# Tuning a minibinder against a LytTR-type domain

The target is an HTH LytTR-type domain-containing protein from Bacillales, possibly a single domain of it. Its binding site spans strands, adjoining loops and part of a helix.

Target sequence: MNLIAQHPYIKVEKKVEGLSQVVIEIDRVIYLYQDKVVTQHREFPIQIVRDFSFREIANEGGMLYLHSTRGVFAYTVKTSPEAFISAYKSHFK

Starting minibinder, 91 residues: MKITLEEGLKLAEKAKKKAGKDSKAFLQVYKWLKQDIKELLDQNNGEVTKEEFKEEFRSVLKYFKAAKGEGMTKEEYDSVVYFFKYLIENA

Modelled complex:
Amino acid sequence: MNLIAQHPYIKVEKKVEGLSQVVIEIDRVIYLYQDKVVTQHREFPIQIVRDFSFREIANEGGMLYLHSTRGVFAYTVKTSPEAFISAYKSHFK
Amino acid sequence: MKITLEEGLKLAEKAKKKAGKDSKAFLQVYKWLKQDIKELLDQNNGEVTKEEFKEEFRSVLKYFKAAKGEGMTKEEYDSVVYFFKYLIENA
Repeated sequence: MNLIAQHPYIKVEKKVEGLSQVVIEIDRVIYLYQDKVVTQHREFPIQIVRDFSFREIANEGGMLYLHSTRGVFAYTVKTSPEAFISAYKSHFK
Repeated sequence: MKITLEEGLKLAEKAKKKAGKDSKAFLQVYKWLKQDIKELLDQNNGEVTKEEFKEEFRSVLKYFKAAKGEGMTKEEYDSVVYFFKYLIENA
């Protein structure tokens, strides 16, 4: 099983402490393998992965979208995932 | 009332036992469902209301039906539908 590419993403949690809301960022990674894409809680068989796209949101990164036959999954990224997307497209398209 | 990850996974296990199916196709759906439960609870800081749980899996069932049971027999397809309905009804 060969790792082709990976990219960091975050999970944002909002917690209430006293009268204020605190934002916590949890570091995670999306991995691209020959046969699957792997995230924190889900494995996508490569056969159901249709494409990746990126929506830049200001200077703080943006949203990486995984388009699958089972829906669209969104991942908050703090750096451009274009290298990850390029690796996917050159290997599978 | 609220459903936690442990309660959601236990409910999924009960639904699997009631469906009475151990085929490869059924077990793939079961694996995907457990991942759906994990993601739902992760996104909601460890718990959801019963209605939120039900709505999520009504949506998942709709997606499954739209796929028309590709790669499975009618018996397997019917068992998967039963499994989802059990899960939704008993949440």

The site includes target K11, R28, R42, E43, P45, R50, S68, G71 and V72 on strands, H41, T69 and R70 in loops, and the helical Q47 and I48.

All structures here, and all verdicts on whether binding rises, falls or holds, are computed rather than measured. Each variant is built on and compared with the baseline, the best design so far.

## W32E and E39Q

Are W32E and E39Q tolerated without loss of affinity?

Prediction: No, much of the affinity is lost.

In the starting binder's helix 2, W32 lies against target R42, F44, I48 and R70, while E39 forms a salt bridge with target R42. The variant cannot be placed reliably on the target. Losing the broad ring, the charge or both could be responsible.

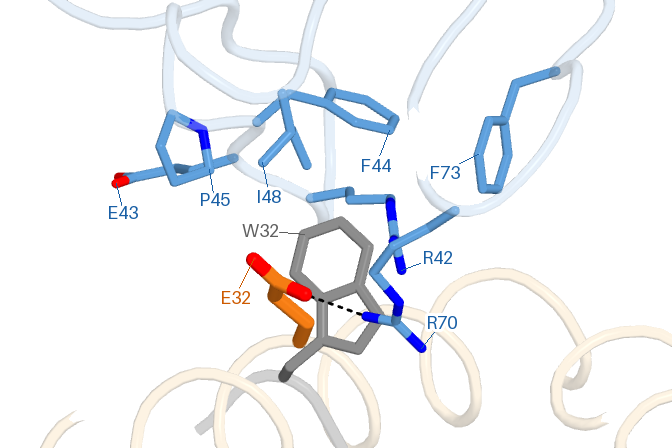
W32E, with the old side chain gray, the new one orange, and target residues including R42, F44, I48 and R70 blue. Only one of the repeated predictions is pictured each time, with dashes for its possible hydrogen bonds; the discussion ignores those that don't recur across predictions.

## K38E, A67N and V80T

How should the K38E, A67N and V80T variant rank against the baseline?

Prediction: Above it, and all three substitutions carry forward.

On helix 3, N67 makes a hydrogen bond to target R50 that an alanine side chain cannot offer. On helix 2, E38 only grazes target H41, where lysine had rested, and position 80 on helix 4 stays off the interface. Elsewhere, binder D36 gains a salt bridge to target R70, and binder W32 trades target R42 and F44 for P45. No single substitution can take the credit.

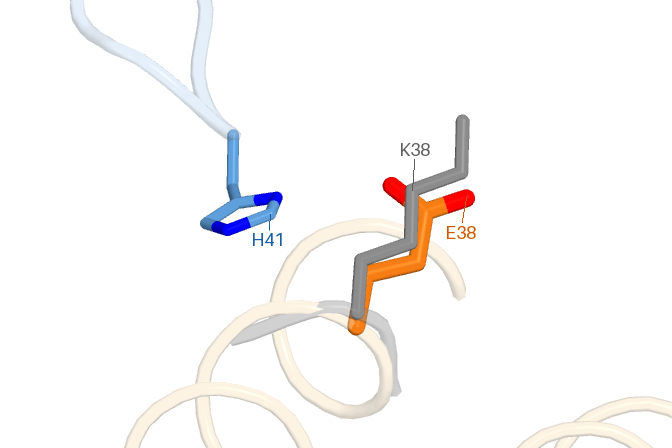
K38E beside target H41.

## E38D, E39D and D42N

Is the combination of E38D, E39D and D42N an upgrade for binding?

Prediction: No, it is a large downgrade.

All three sit on helix 2. In the baseline, binder D42 pairs its charge with target K11 and R28, binder E39 pairs with target R42, and binder E38 is marginal. The variant neutralizes the first acid and shortens the others, and no dependable binding arrangement emerges. The missing charge is a plausible cause, though it is not isolated.

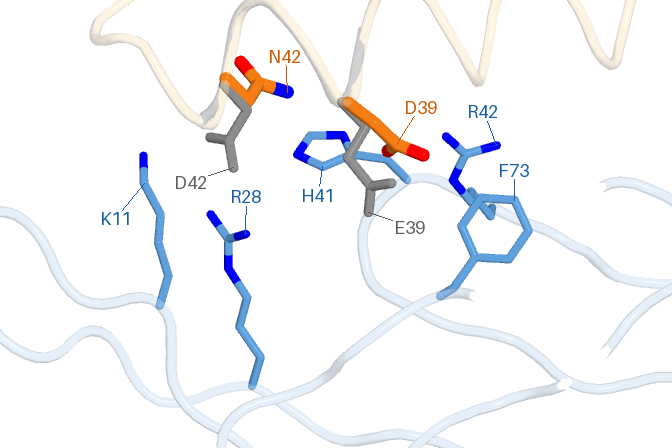
D42N and E39D laid onto the baseline pose, near target K11, R28, H41 and R42.

## D42Q, Y63V and E70K

Can the binder accept D42Q, Y63V and E70K without losing affinity?

Prediction: No, affinity falls sharply.

Glutamine removes the charge facing target K11 and R28. Valine removes the helix 3 ring that covers target G71, and lysine puts a positive charge at a loop position whose backbone bonds to target R50. Any of these could hurt, and the variant's placement is too uncertain to show new contacts.

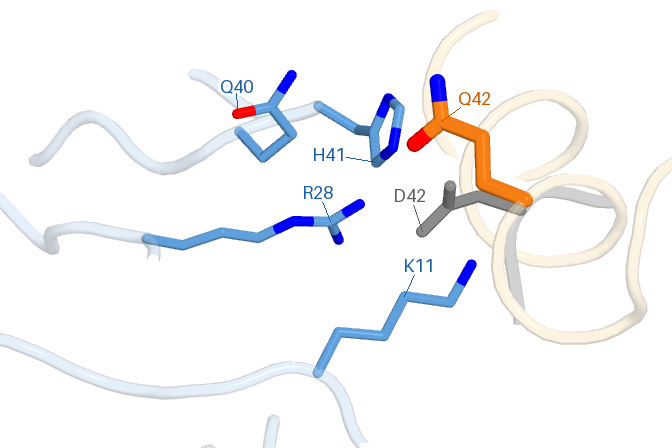
D42Q laid onto the baseline pose, near target K11, R28 and H41.

## D42M

Where does D42M rank relative to the baseline?

Prediction: Far below it.

This substitution isolates binder position 42. Aspartate forms salt bridges with target K11 and R28 and a hydrogen bond with target H41, whereas methionine leaves no convincing complex. This basic patch appears to need a compact acid, which fits the results for the asparagine and glutamine variants too.

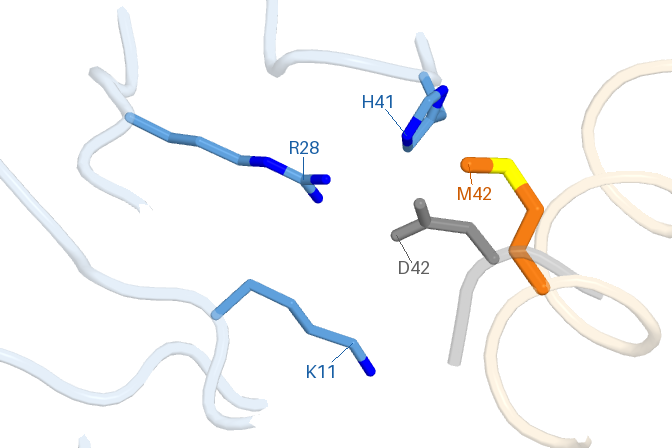
D42M with target K11, R28 and H41.

## W32L, E70Q and M72A

Do W32L, E70Q and M72A upgrade binding?

Prediction: No, they are a downgrade.

Binder L32 still meets target R70 but loses tryptophan's reach to P45 and I48. In the binder's loop, Q70 keeps the backbone bond to target R50, while A72 gives up methionine's faint contact with target T69 and R70. Binder E39 also slips off target H41. The smaller side chains probably leave the interface less well filled.

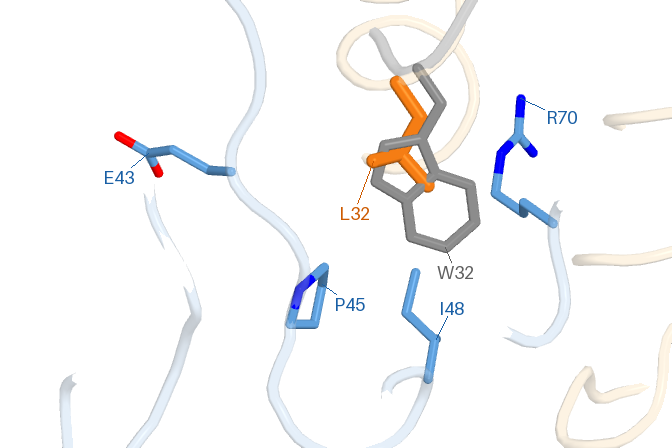
W32L near target P45, I48 and R70.

## L5K

Is L5K tolerated without loss of affinity?

Prediction: Yes, with affinity about unchanged.

Neither leucine nor lysine at this helix 1 position makes lasting contact with the target, which likely explains the indifference. The baseline keeps L5.

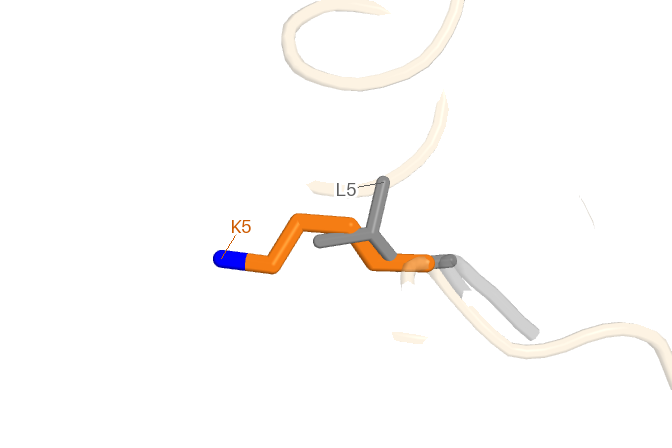
L5K, with no target residue close enough to draw.

## W32E, E38Y and E70R

How does the W32E, E38Y and E70R variant compare with the baseline?

Prediction: It ranks far below.

The binder loses the ring that meets target P45, I48 and R70, gains bulk near target H41, and brings an arginine toward target R50. Lost packing and charge repulsion are reasonable suspects, but without a trustworthy pose neither can be confirmed.

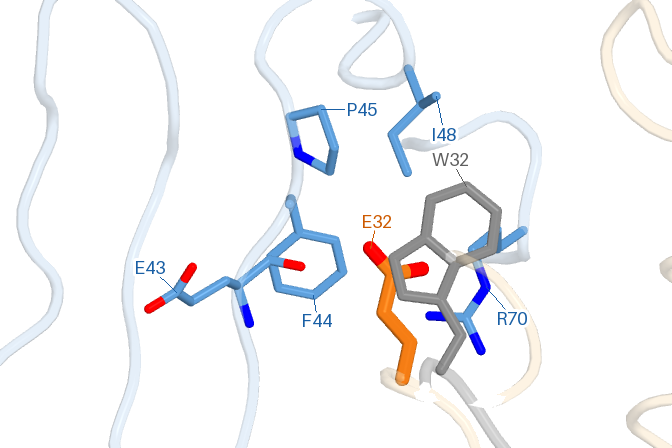
W32E laid onto the baseline pose, near target P45, I48 and R70.

## K31Y and D36F

Is K31Y with D36F a step up in binding?

Prediction: No, it is a step down.

On the baseline's helix 2, D36 forms salt bridges with target R42 and R70, and K31 brushes target E43. The variant docks differently, with F36 against target Y65 and V72 and no steady partner for Y31. The new hydrophobic contact apparently does not repay the lost charge pairing.

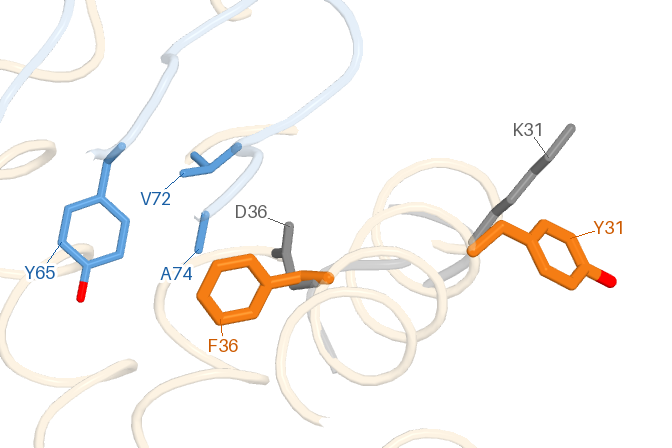
D36F and K31Y, with the old binder laid onto the new pose, near target Y65, V72 and A74.

## W32E and D36S

Does affinity hold with W32E and D36S?

Prediction: No, affinity is lost.

Binder E32 forms a salt bridge with target R70 in place of tryptophan's packing. Binder S36 hydrogen-bonds to target R42, replacing aspartate's salt bridges to R42 and R70. Both new contacts are chemically sensible, yet together they seem worth less than those they displace.

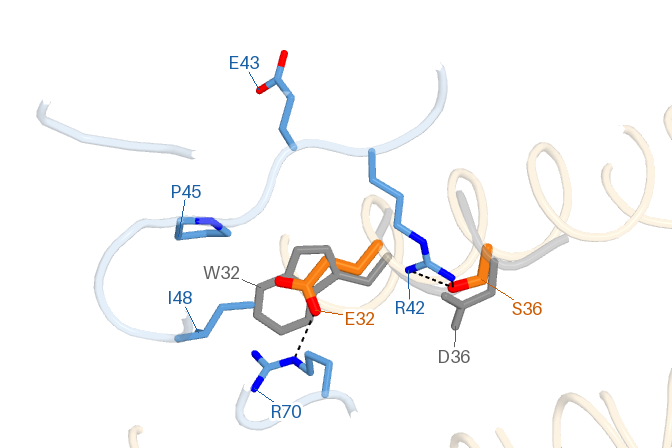
W32E and D36S near target R42, P45, I48 and R70.

## M72L

How should M72L rank against the baseline?

Prediction: Above it, so L72 joins the baseline.

Methionine at this loop position only skims target T69 and R70, whereas leucine settles against target I48 and T69. On helix 3, binder Y63 gains a hydrogen bond to the backbone of target S68, and binder F64 meets target T69 and R70. The branched, less flexible leucine may seat this whole region more snugly.

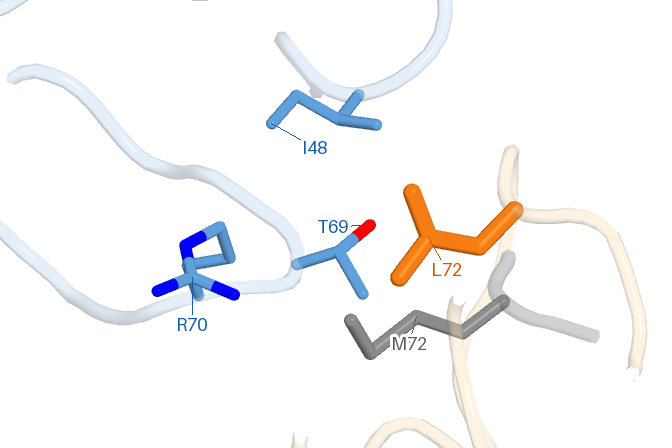
M72L with target I48, T69 and R70.

## V60M and F64L

Are V60M and F64L an upgrade for binding?

Prediction: Yes, and both are kept.

On helix 3, M60 lightly touches target R42 as well as R70, which valine already grazed. L64 retains only a faint contact with target T69, where phenylalanine pressed against T69 and R70. Binder Y63 now rests on target T69, perhaps because its neighbors repack, but the contacts do not clearly explain the gain.

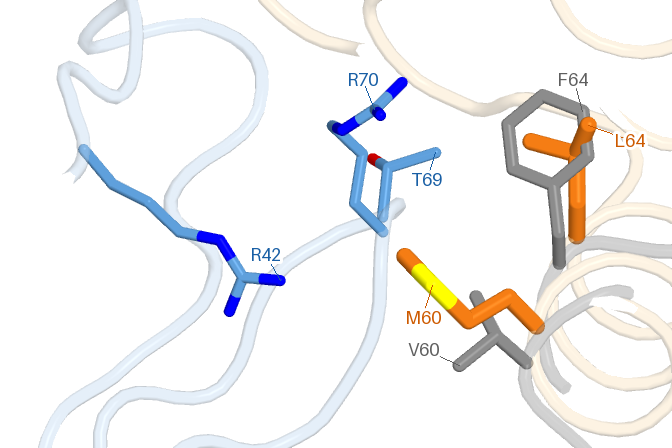
F64L and V60M near target R42, T69 and R70.

## Q35K, Y63T and G69T

Are Q35K, Y63T and G69T tolerated without loss of affinity?

Prediction: No, the loss is large.

On the baseline's helix 2, Q35 lies along target H41 and R42 and bonds to the backbone of target E43. Binder Y63 covers target T69 through V72, and the binder's loop residue G69 just reaches target T69. The variant has no reliable pose. Lysine may repel target R42, while threonine may be too small at 63 or too bulky at 69.

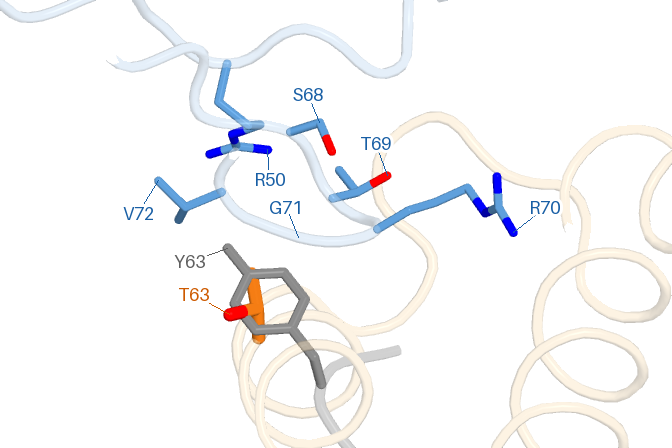
Y63T near target R50 and S68 through V72.

## F84K

Where should F84K stand against the baseline?

Prediction: Below it.

On helix 4, phenylalanine has only a glancing contact with target R70, and lysine has no stable one. Binder Y63 loses its packing on target T69, and target I48 loses binder L72 while gaining binder W32. A positive charge near target R70 may unsettle the surrounding interface.

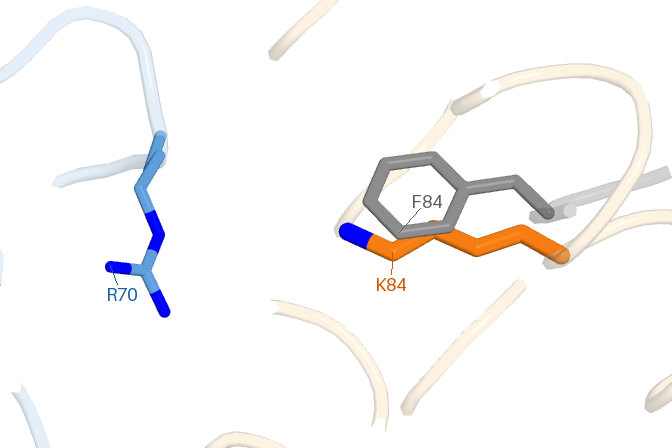
F84K beside target R70.

## G71A and F84L

Do G71A and F84L improve on the baseline's binding?

Prediction: No, they are a downgrade.

In the binder's loop, glycine scarcely reaches target Q47 and I48. Alanine leans on I48, but binder L72 loses its own contact there, and binder L84 drops the light touch on target R70. The added methyl may displace L72, although the change at 84 could equally contribute.

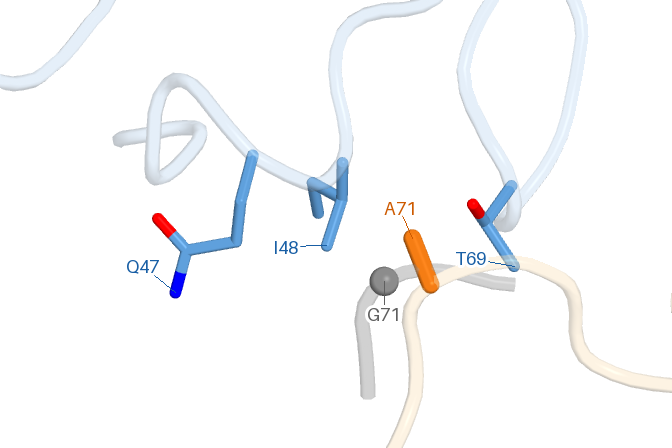
G71A near target Q47, I48 and T69.

## Q35H, G69N and E70D

Is affinity preserved with Q35H, G69N and E70D?

Prediction: No, it drops steeply.

Binder E70 now forms a salt bridge with target R50 and a backbone hydrogen bond to target T69. Aspartate keeps the charge but may lack the reach. Histidine at 35 may miss the backbone of target E43, and asparagine may strain the loop at 69. These remain possibilities, since the variant cannot be docked with confidence.

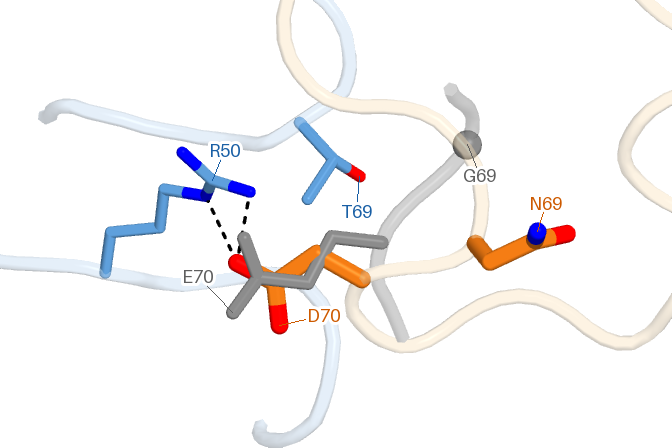
E70D and G69N with target R50 and T69.

## E39D and K62E

How should the E39D and K62E variant rank in binding?

Prediction: Above the baseline, which it replaces.

Like glutamate, binder D39 lies against target H41 and R42 and forms a salt bridge with R42. Position 62 on helix 3 has no steady target contact either way. The contacts therefore leave the gain unexplained, though a more negative binder may suit this basic site. The result also suggests that E39D was not the main problem in the earlier D42N variant.

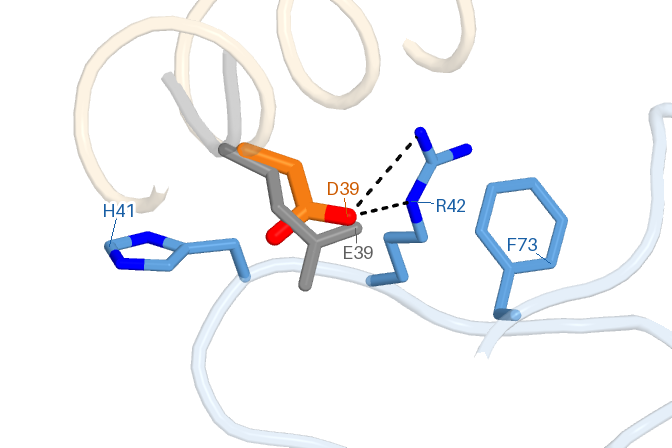
E39D near target H41, R42 and F73.

## E38R, Y63F and F84D

Is the combination of E38R, Y63F and F84D an upgrade?

Prediction: No, it is a sideways move, and the baseline stays.

Binder R38 rests on target H41, as E38 does by this stage. Binder F63 still covers target G71 and V72, exchanging T69 for R70, so the ring may matter more than the hydroxyl. Binder D84 gains a salt bridge to target R70, while binder L72 loses target T69. Gains and losses may cancel.

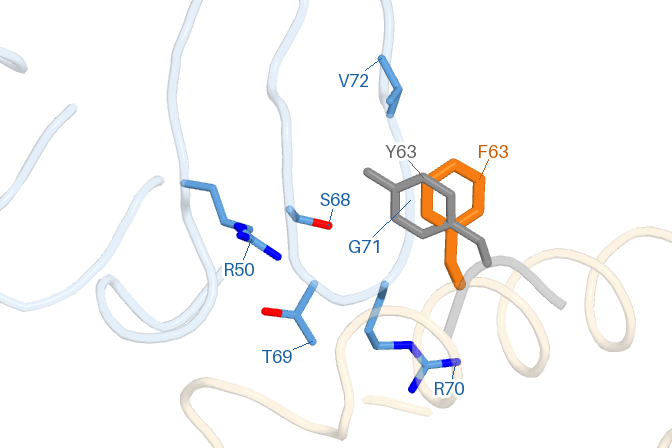
Y63F near target R50 and S68 through V72.

## W32Q and Y63H

Can W32Q and Y63H be introduced without costing affinity?

Prediction: No, they cost a great deal.

Binder Q32 only brushes target E43, P45 and R70, where tryptophan packed against P45 and R70. Binder H63 keeps target T69 and G71 and bonds to the backbone of S68, but loses V72. Binder N67 switches its hydrogen bond from the backbone of target T69 to target R50. Polar contacts seem a poor exchange for broad aromatic packing.

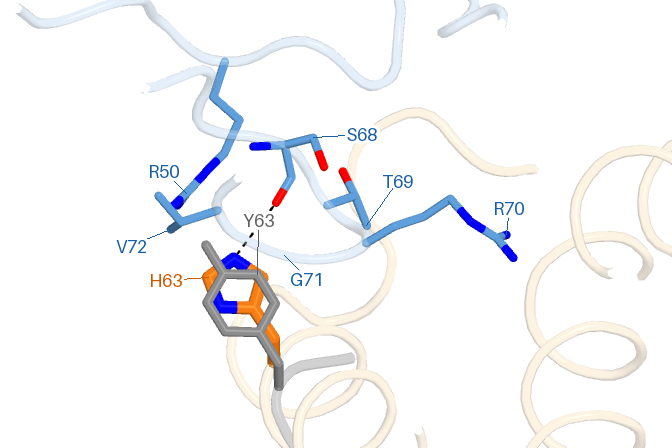
Y63H near target R50 and S68 through V72.

## The final design

The overall best design comes from the E39D and K62E variant and carries K38E, E39D, V60M, K62E, F64L, A67N, M72L and V80T. It is predicted to bind far better than the start, with a confidently modelled interface.

Final sequence: MKITLEEGLKLAEKAKKKAGKDSKAFLQVYKWLKQDIEDLLDQNNGEVTKEEFKEEFRSMLEYLKANKGEGLTKEEYDSTVYFFKYLIENA

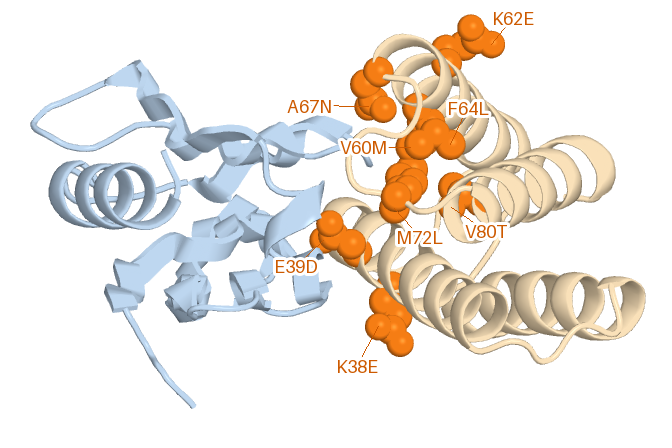
The final complex, with the target pale blue, the binder pale orange, and side chains that differ from the start as orange spheres.

## What this target wants from a binder

On binder helix 2, the predictions favor acids facing the target's basic residues: D42 against K11 and R28, D36 against R42 and R70, and aspartate or glutamate at 39 against R42. The evidence is clearest for D42, which is tested alone. They also favor binder W32 against target P45 and R70, and binder Q35 bonded to the backbone of target E43, although both are changed only alongside other positions.

On helix 3 and the following loop, the favored binder has tyrosine, or perhaps phenylalanine, at 63 over target G71 and V72, asparagine at 67 beside target T69, glutamate at 70 facing target R50, and leucine at 72 against target I48 and T69. Binder positions 5 and 38 appear permissive.

The predictions argue against removing the binder's charge at 36 or 42, replacing its large rings at 32 or 63 with smaller side chains, and placing lysine at 84. Less certainly, they discourage a positive charge at binder position 35 or 70 and larger residues in place of the binder's loop glycines, G69 and G71.